The target was the ubiquinone/menaquinone biosynthesis C-methyltransferase UbiE from the PVC group of bacteria.

Target sequence, possibly a single domain: MTPLPHPDPRTPFFDSIADAWDGWHDLPALEAKLAELFERFGVQPDEHVVDVGCGTGNLTLALLARLGSRGRVTALDISPSMLARAALKTTDTRVSWHEASADRLPLPDATCDRILCFSAWPHFDRPDNVVVEFNRALRPGGFAHILHLIAKEKVNRIHGAAHPSVHADRLPPVGEVAALFSANGFRVIETEDNASRYLLSARKEPAT

Starting nanobody, numbered sequentially along the chain: EVQLVESGGGLVQAGGSLRLSCVASGITGGLLAAAWYRQPPGNERDWVATIILKNTWYADSVKGRFTVSRDNAKNTLYLQMNSLEPEDTATYYCWDMIRDIWGQGTLVTVSS

Co-folded model of the target and the binder:
């Protein structure tokens, strides 16, 4: 794993709460909701899926439960403590763990089938660079998803009460993220922005 | 049903101290992530202080004067407020960040 060229100022905060992170969730209910969403998204068993901002690995574990023997997960986070927690949860060789930024994925051009960003989007300083990077790493016709399983208002309230380094990390109205994806080689296929969840699904335009 | 009840507010002279309590009922597993907010008269709720496990953070306006703490055995969150100023006058609310539940508030009035 190649370390980041410059430390993200939010890393000390995420490191400080890594041990508590799983206690914020009803993990069986979370896994069931993620499994339902993977069916809705059409995740196939042989996909190479990228977990951007993987945290303690809950999305990655849910993906590994659905993928077949040829499936793979590339999981990345800026927090080494989050990654250490995630790596302790499994010895599955279909996953690789990376200390990396979302605007520089550890993948060649046009390699992965799907990118999922679960509970991480508001932490990206340059979301337009992130969308460009998602487009680069996805093969034509691949999918990207931005997902939070709570209302954006609750996400933003949690960040406003957290360490000051994340006070400005706000989840915008989903239409703003949709416009950003559409401007950068994606067709937006689904959005939700309501009391239950925040969701964007987009497809990289296929090659002609 | 989970409920949060704040207490300990009242009238105090500038320079004085108060200790607020927030008692949680109907909860298992404790107040692992919780915060204090305050709403000055005619204004929005402002963040004051947060405790997540052993870590605490404070708004700049209260650093060095306020201390947040927790007693897990009593399911109680505390806010110790020292060196109170008239600008600290507000209704103070506790918030369970995990369950997204607020108390009803306790009024603190700081007279000059």
């Amino acid at each position: 794993m190649t370390p980041l060229p410059h430390p993200d100022p939010r890393t000390p905060f995420f490191d400080s709460i890594a041990d508590a992170w799983d206690g914020w969730h009803d993990l069986p209910a979370l896994e069931a909701k993620l499994a339902e969403l993977f069916e809705r998204f059409g995740v196939q068993p042989d996909e190479h899926v990228v977990d951007v901002g993987c945290g303690t690995g809950n999305l990655t574990l849910a993906l590994l439960a659905r993928l077949g023997s040829r499936g793979r997960v590339t999981a990345l986070d800026i927090s080494p403590s989050m990654l250490a927690r995630a790596a302790l949860k499994t010895t599955d060789t279909r996953v690789s763990w990376h200390e990396a930024s979302a605007d520089r994925l550890p993948l060649p051009d046009a390699t992965c089938d799907r990118i999922l960003c679960f509970s991480a989007w508001p932490h990206f300083d340059r979301p337009d660079n992130v969308v460009v990077e998602f487009n680069r790493a996805l093969r034509p016709g691949g999918f990207a998803h931005i997902l939070h399983l709570i209302a954006k208002e609750k996400v933003n309230r949690i960040h406003g009460a957290a360490h000051p380094s994340v006070h400005a990390d706000r989840l915008p109205p989903v239409g703003e993220v949709a416009a950003l994806f559409s401007a950068n080689g994606f067709r937006v296929i689904e959005t939700e922005d309501n009391a239950s969840r925040y969701l964007l699904s987009a497809r990289k335009e296929p090659a002609t | 049903e989970v409920q949060l009840v704040e207490s300990g507010g009242g009238l105090v002279q500038a320079g004085g101290s108060l200790r607020l309590s927030c008692v949680a009922s109907g909860i298992t597993g404790g107040l692992l992530a919780a915060a204090w907010y305050r709403q000055p008269p005619g204004n929005e709720r402002d963040w004051v202080a947060t405790i997540i496990l052993k870590n605490t953070w404070y708004a700049d306006s209260v650093k060095g004067r306020f201390t947040v703490s927790r007693d897990n055995a009593k399911n109680t969150l505390y806010l110790q407020m020292n060196s109170l100023e008239p600008e600290d006058t507000a209704t103070y609310y506790c918030w369970d960040m995990i369950r997204d539940i607020w108390g009803q508030g306790t009024l603190v009035t700081v007279s000059s």

All structures, and all verdicts on whether an edit helped or hurt binding, were computed rather than measured.

The first variant changed the nanobody's threonine 50 to lysine and leucine 53 to isoleucine, both in CDR2. Predicted binding was far weaker than for the parent, the best design so far. Thr50 had packed against the target's Ala161 and hydrogen-bonded to its backbone, while Leu53 had touched the target's Ala20. The variant could not be placed reliably, and a long, charged lysine may have been a poor substitute for the compact threonine.

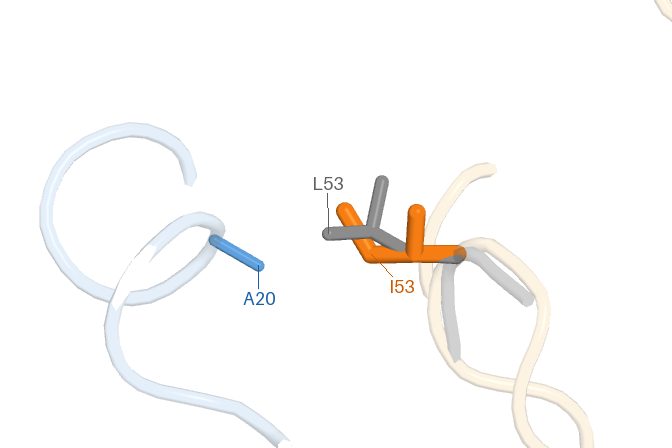
Leucine 53 to isoleucine, overlaid on the parent's pose near Ala20, with the old side chain gray, the new one orange and target residues blue. Dashes in these pictures mark polar contacts in a single prediction; the text follows the consensus of the predictions, so the two can differ.

Changing tryptophan 57 to phenylalanine in CDR2 and aspartate 100 to serine in CDR3 reduced predicted binding. Trp57 had rested on the target's Phe13, His163 and Pro164, and Asp100 had formed a salt bridge with the target's Arg157. Serine cannot make that charge pair, but with no dependable model the two edits could not be separated.

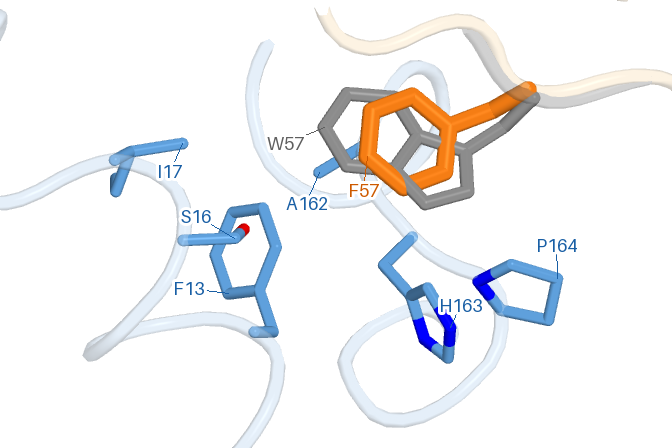
Tryptophan 57 to phenylalanine, overlaid on the parent's pose near the target's Phe13, His163 and Pro164.

With asparagine 55 to arginine in CDR2 and aspartate 100 to glutamate, predicted affinity fell sharply. Asn55 had hydrogen-bonded to the backbone of the target's Ser16. The new arrangement was uncertain: glutamate kept the negative charge, so either its extra length or the bulky arginine may have been the problem.

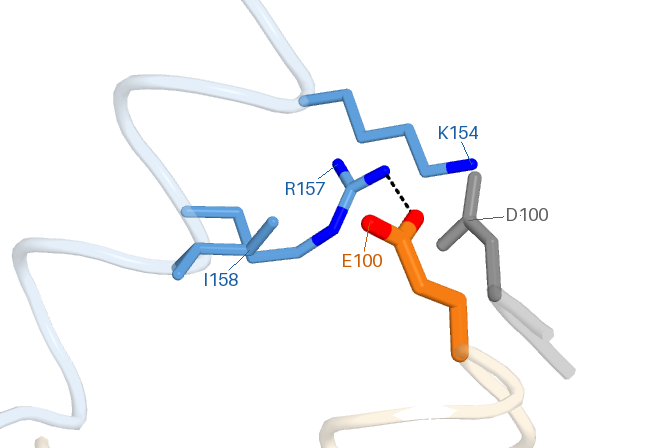
Aspartate 100 to glutamate beside the target's Lys154 and Arg157.

Leucine 32 to aspartate in CDR1, together with isoleucine 98 to phenylalanine in CDR3, greatly increased predicted affinity. Leu32 had made no lasting contact, whereas Asp32 packed against the target's Trp24 and hydrogen-bonded to it. Ile98 had touched only Trp24, but Phe98 also reached the target's Trp21 and Ile158, plausibly because a broad ring suited this nonpolar patch. The nanobody's Ile52 and Leu53 gained packing too, although Asn55 lost its hydrogen bond. Either edit could have contributed, and both entered the new parent.

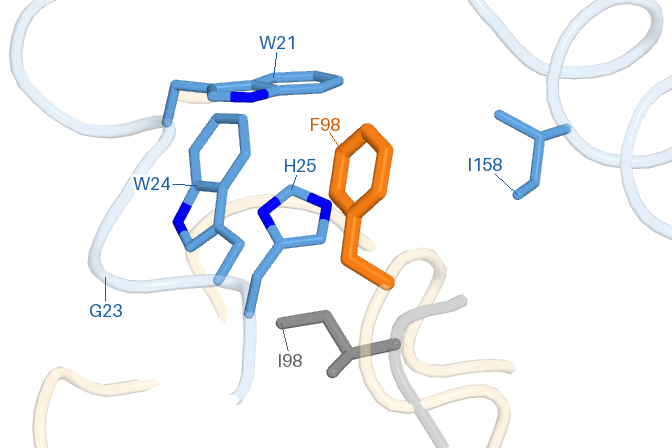
Isoleucine 98 to phenylalanine among the target's Trp21, Trp24 and Ile158.

Phenylalanine 98 to proline was predicted to be damaging. Proline still touched the target's Trp24 but no longer reached Trp21 or Ile158, and the nanobody's Asp32 lost its hold on Trp24. This suggested that the larger ring mattered, though proline's constraint on the backbone may also have distorted the loop.

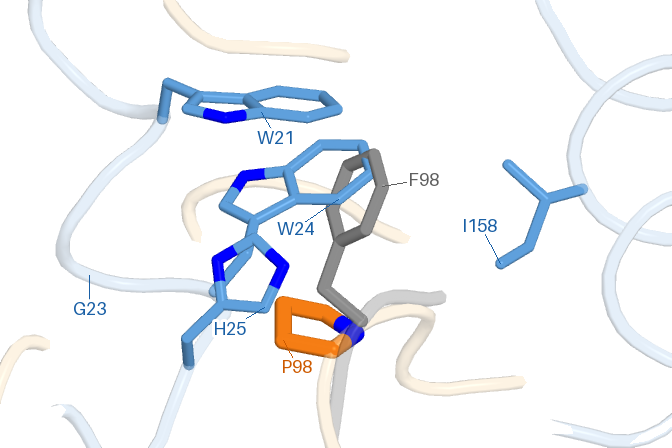
Phenylalanine 98 to proline near the target's Trp21, Trp24 and Ile158.

The next variant combined aspartate 32 to tyrosine with aspartate 100 to tryptophan, and predicted binding was much weaker. In the parent, Asp32 met the target's Trp24, while Asp100 formed salt bridges with the target's Lys154 and Arg157. No credible complex emerged. Large neutral rings could not replace those charge pairs and may have crowded both sites.

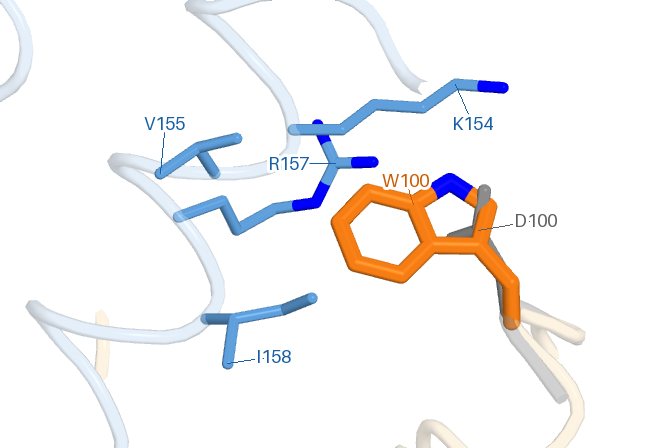
Aspartate 100 to tryptophan, overlaid on the parent's pose near the target's Lys154 and Arg157.

Alanine 33 to phenylalanine in CDR1, paired with threonine 50 to tyrosine, was predicted to be severely damaging. Ala33 had sat against the target's Trp24, and Thr50 against its Ala161. The variant's position was unresolved, but side chains this small that already touch the target probably leave little room for rings.

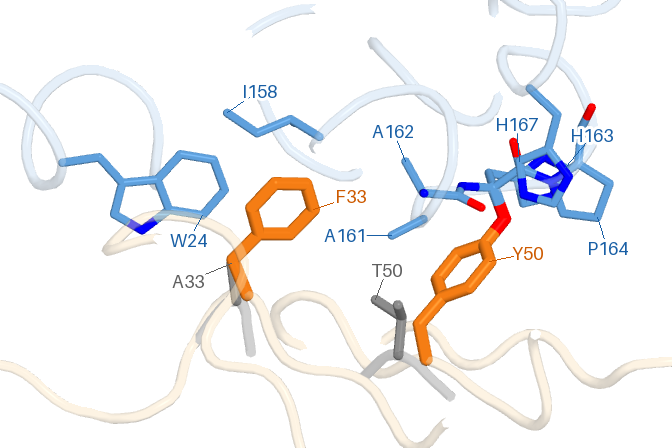
Threonine 50 to tyrosine and alanine 33 to phenylalanine near the target's Trp24 and Ala161.

After phenylalanine 98 to tyrosine and aspartate 100 to serine, predicted affinity decreased steeply. The model gave no trustworthy contacts. Tyrosine may have pushed a polar hydroxyl into the patch formed by the target's Trp21, Trp24 and Ile158, while serine gave up the charge that had paired with its Lys154 and Arg157.

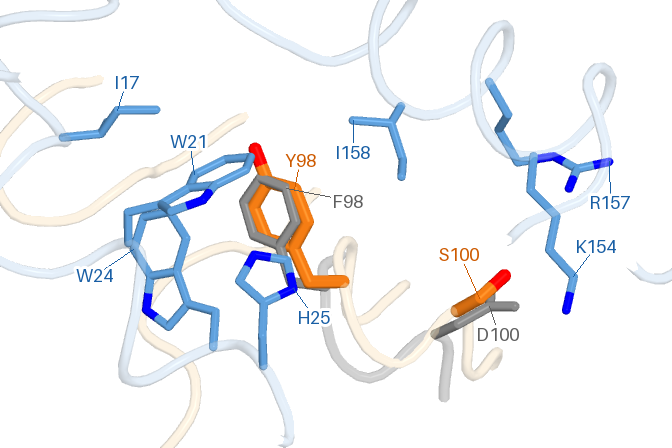
Phenylalanine 98 to tyrosine and aspartate 100 to serine near the target's Trp21, Trp24, Lys154 and Arg157.

Alanine 33 to leucine with asparagine 55 to threonine greatly reduced predicted binding. Leu33 still touched the target's Trp24, but the neighbouring Asp32 lost its contacts there, and the nanobody's Ile52 left the target's Phe13. Thr55 made no stable contact, though Asn55 had only grazed the target's Ser16. The added bulk at 33 may have nudged the surfaces apart.

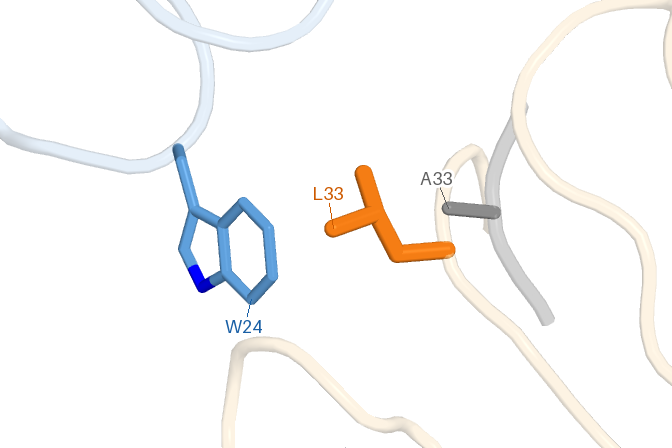
Alanine 33 to leucine against the target's Trp24.

For threonine 50 to valine plus leucine 53 to arginine, predicted binding was far weaker. Valine resembles threonine in shape but lacks the hydroxyl that presumably bonded to the backbone of the target's Ala161. Arginine brought a charge where Leu53 had packed on the target's Ile17, Ala20 and Trp24. Without a reliable structure, both explanations remained tentative.

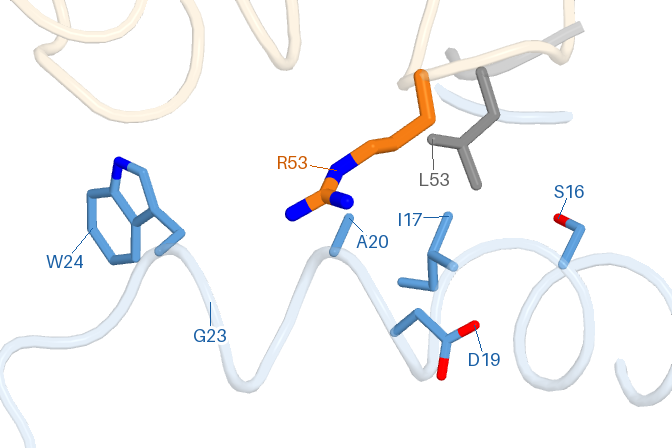
Leucine 53 to arginine near the target's Ile17, Ala20 and Trp24.

Isoleucine 52 to leucine in CDR2 was predicted to be tolerated, with binding essentially unchanged. Leucine kept the contacts with the target's Phe13 and Trp24 and dropped the one with Ala162, so either hydrophobic shape seemed to serve. The nanobody's Asp32 lost its hydrogen bond to Trp24 at no evident cost. The edit was not retained at this step.

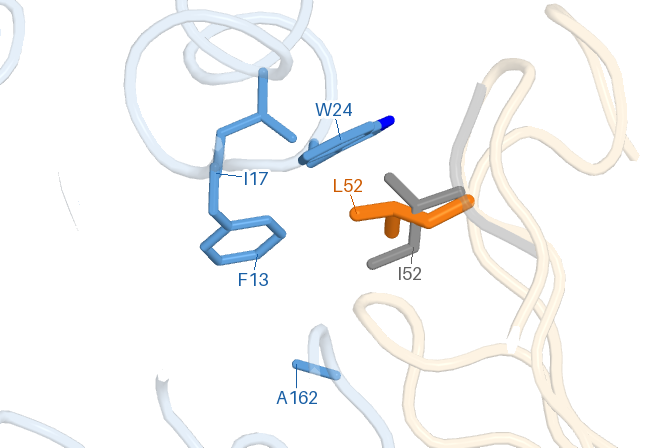
Isoleucine 52 to leucine among the target's Phe13, Trp24 and Ala162.

Combining isoleucine 52 to leucine with tryptophan 57 to tyrosine improved predicted binding. Leu52 now touched the target's Ile17 as well as Phe13 and Trp24. Tyr57 stayed on the target's Ala162, His163 and Pro164, but gave up the tryptophan's contact with Phe13 and its backbone hydrogen bonds to Ala161 and Ala162. Because Leu52 alone had been neutral, the gain pointed to Tyr57 or to the pairing, although the contacts did not clearly explain it. Both edits were carried forward.

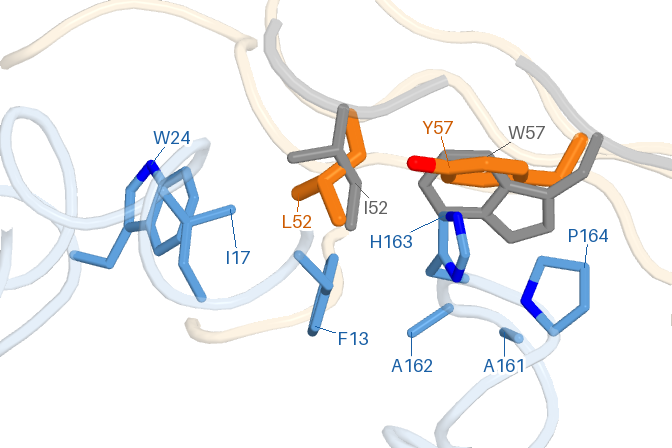
Tryptophan 57 to tyrosine and isoleucine 52 to leucine near the target's Phe13, Ile17, His163 and Pro164.

With aspartate 100 to asparagine, predicted affinity fell. Asn100 still touched the target's Lys154, but the salt bridges to Lys154 and Arg157 were gone. Since asparagine is nearly the same size as aspartate, this single edit was the clearest sign that the negative charge itself mattered.

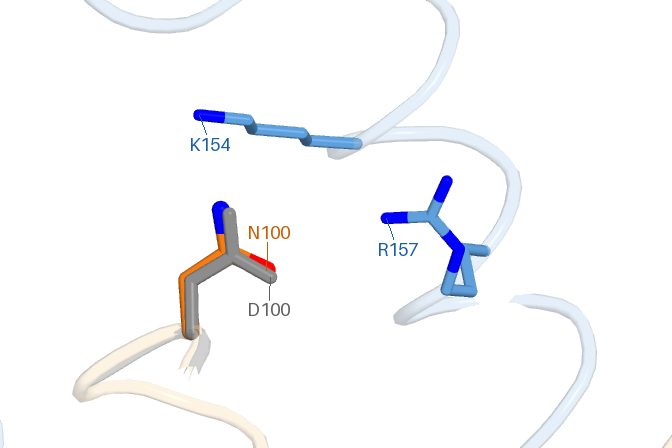
Aspartate 100 to asparagine beside the target's Lys154 and Arg157.

Leucine 52 to glycine, with tryptophan 95 to tyrosine in CDR3, was predicted to be highly damaging. Leu52 had spanned the target's Phe13, Ile17 and Trp24, and Trp95 had covered its Arg157 and Ile158. No convincing placement was found, perhaps because deleting one side chain and shrinking another left gaps against both helices.

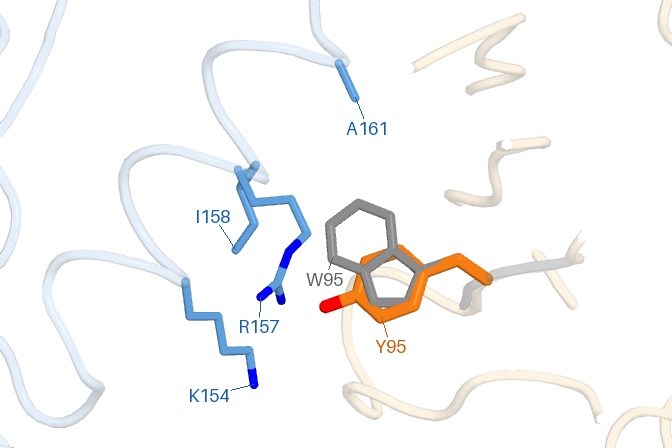
Tryptophan 95 to tyrosine, overlaid on the parent's pose near the target's Arg157 and Ile158.

Alanine 33 to methionine and tyrosine 57 back to tryptophan made predicted binding much weaker. Met33 remained on the target's Trp24 and Trp57 regained the target's Phe13, but the nanobody's Phe98 lost the target's Trp21 and Ile158. Tryptophan had occupied position 57 in earlier parents with those contacts intact, so crowding by methionine seemed the likelier cause.

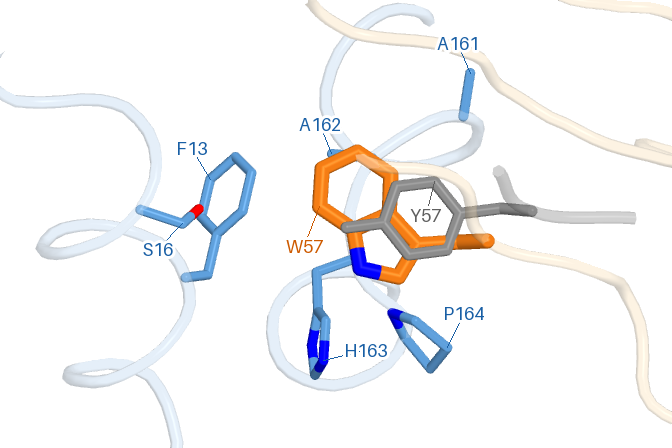
Tyrosine 57 to tryptophan near the target's Phe13, His163 and Pro164.

When threonine 50 to valine was paired with leucine 53 to isoleucine, predicted affinity decreased sharply. Both edits were conservative in size, yet the complex could not be modelled with confidence. Losing the hydrogen bond to the target's Ala161 was a plausible cause, although isoleucine's different branching might also have fitted poorly against the target's Ile17 and Ala20.

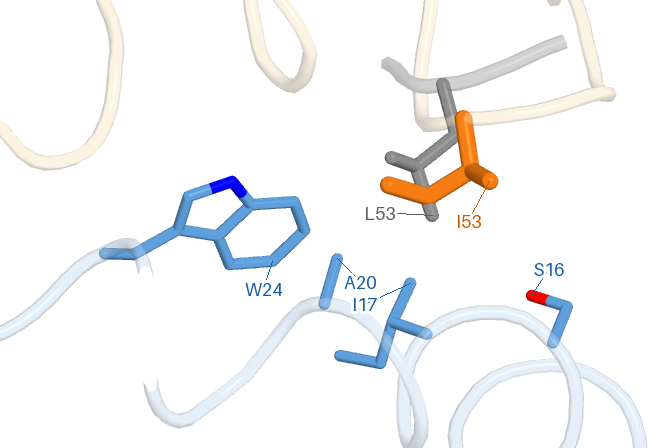
Leucine 53 to isoleucine near the target's Ile17, Ala20 and Trp24.

Tyrosine 57 to serine with tryptophan 95 to leucine reduced predicted binding. Ser57 only brushed the target's Ala161 and Ala162, leaving His163 and Pro164, while Leu95 grazed the target's Arg157 and lost Ile158. The smaller side chains apparently could not cover what the rings had.

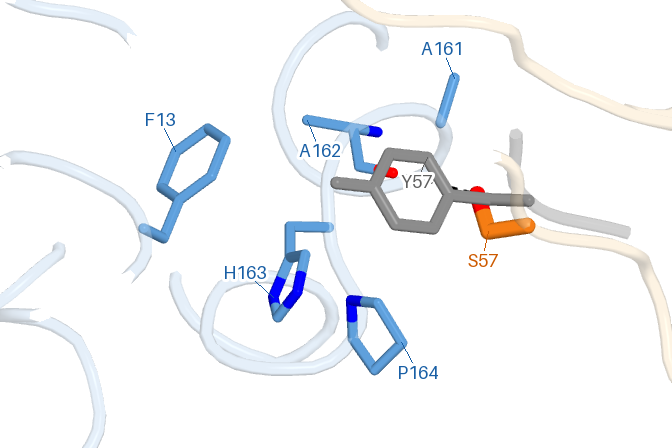
Tyrosine 57 to serine near the target's Ala162, His163 and Pro164.

Leucine 53 to tyrosine was predicted to be advantageous. Tyr53 kept the target's Ala20 and Trp24 and traded Ile17 for Asp19, suggesting that a flat ring with a polar tip suited this partly polar helix surface. Elsewhere, Asn55 gained a hydrogen bond to the target's Ser16, Phe98 reached the target's His25, and Tyr57 shifted from the target's Pro164 to Phe13. The edit was kept.

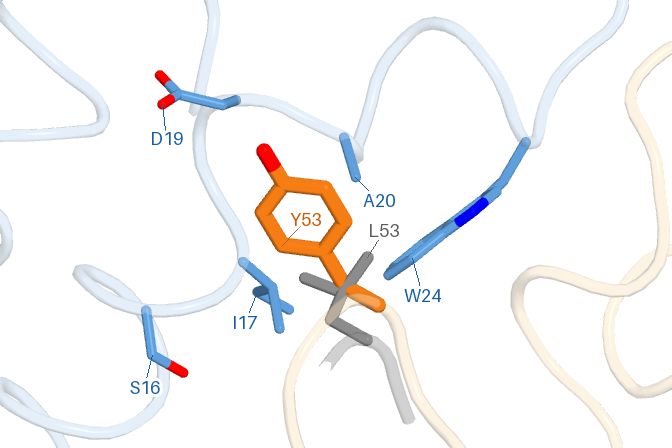
Leucine 53 to tyrosine near the target's Asp19, Ala20 and Trp24.

That variant was the best overall, with a confidently modelled interface and far stronger predicted binding than the starting nanobody. It carried Asp32, Leu52, Tyr53, Tyr57 and Phe98 as its changes.

Final sequence: EVQLVESGGGLVQAGGSLRLSCVASGITGGLDAAAWYRQPPGNERDWVATILYKNTYYADSVKGRFTVSRDNAKNTLYLQMNSLEPEDTATYYCWDMFRDIWGQGTLVTVSS

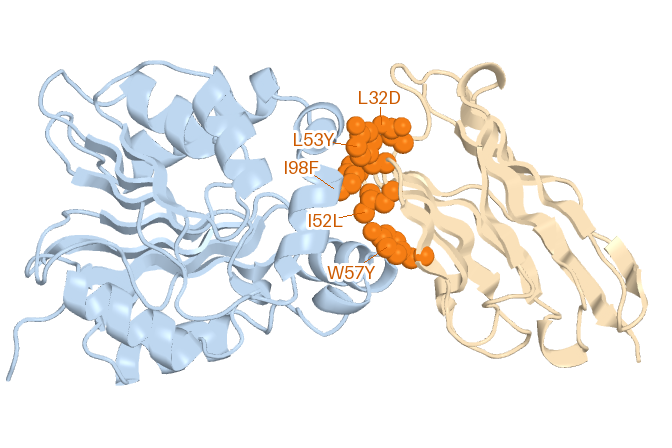
The final complex, with the target pale blue, the nanobody pale orange and side chains that differ from the start as orange spheres.

The predictions favored a binder that surrounded the target's Trp24 with nonpolar and aromatic side chains. That meant phenylalanine at nanobody position 98, reaching the target's Trp21 and Ile158, leucine or isoleucine at 52, and tyrosine at 53. Asp32 also lay against Trp24, but its contribution was never isolated and its hydrogen bond appeared dispensable. Around the target's other helical stretch, the predictions favored aspartate at 100 for Lys154 and Arg157, tryptophan at 95 over Arg157 and Ile158, threonine at 50 for the Ala161 backbone, and tyrosine at 57 against Ala162 and His163.

They argued most directly against removing the charge at 100 or putting proline at 98. They also disfavored enlarging Ala33, replacing Thr50, shrinking Trp95, and cutting 52 or 57 down to a tiny residue, although those edits were only ever tried alongside others.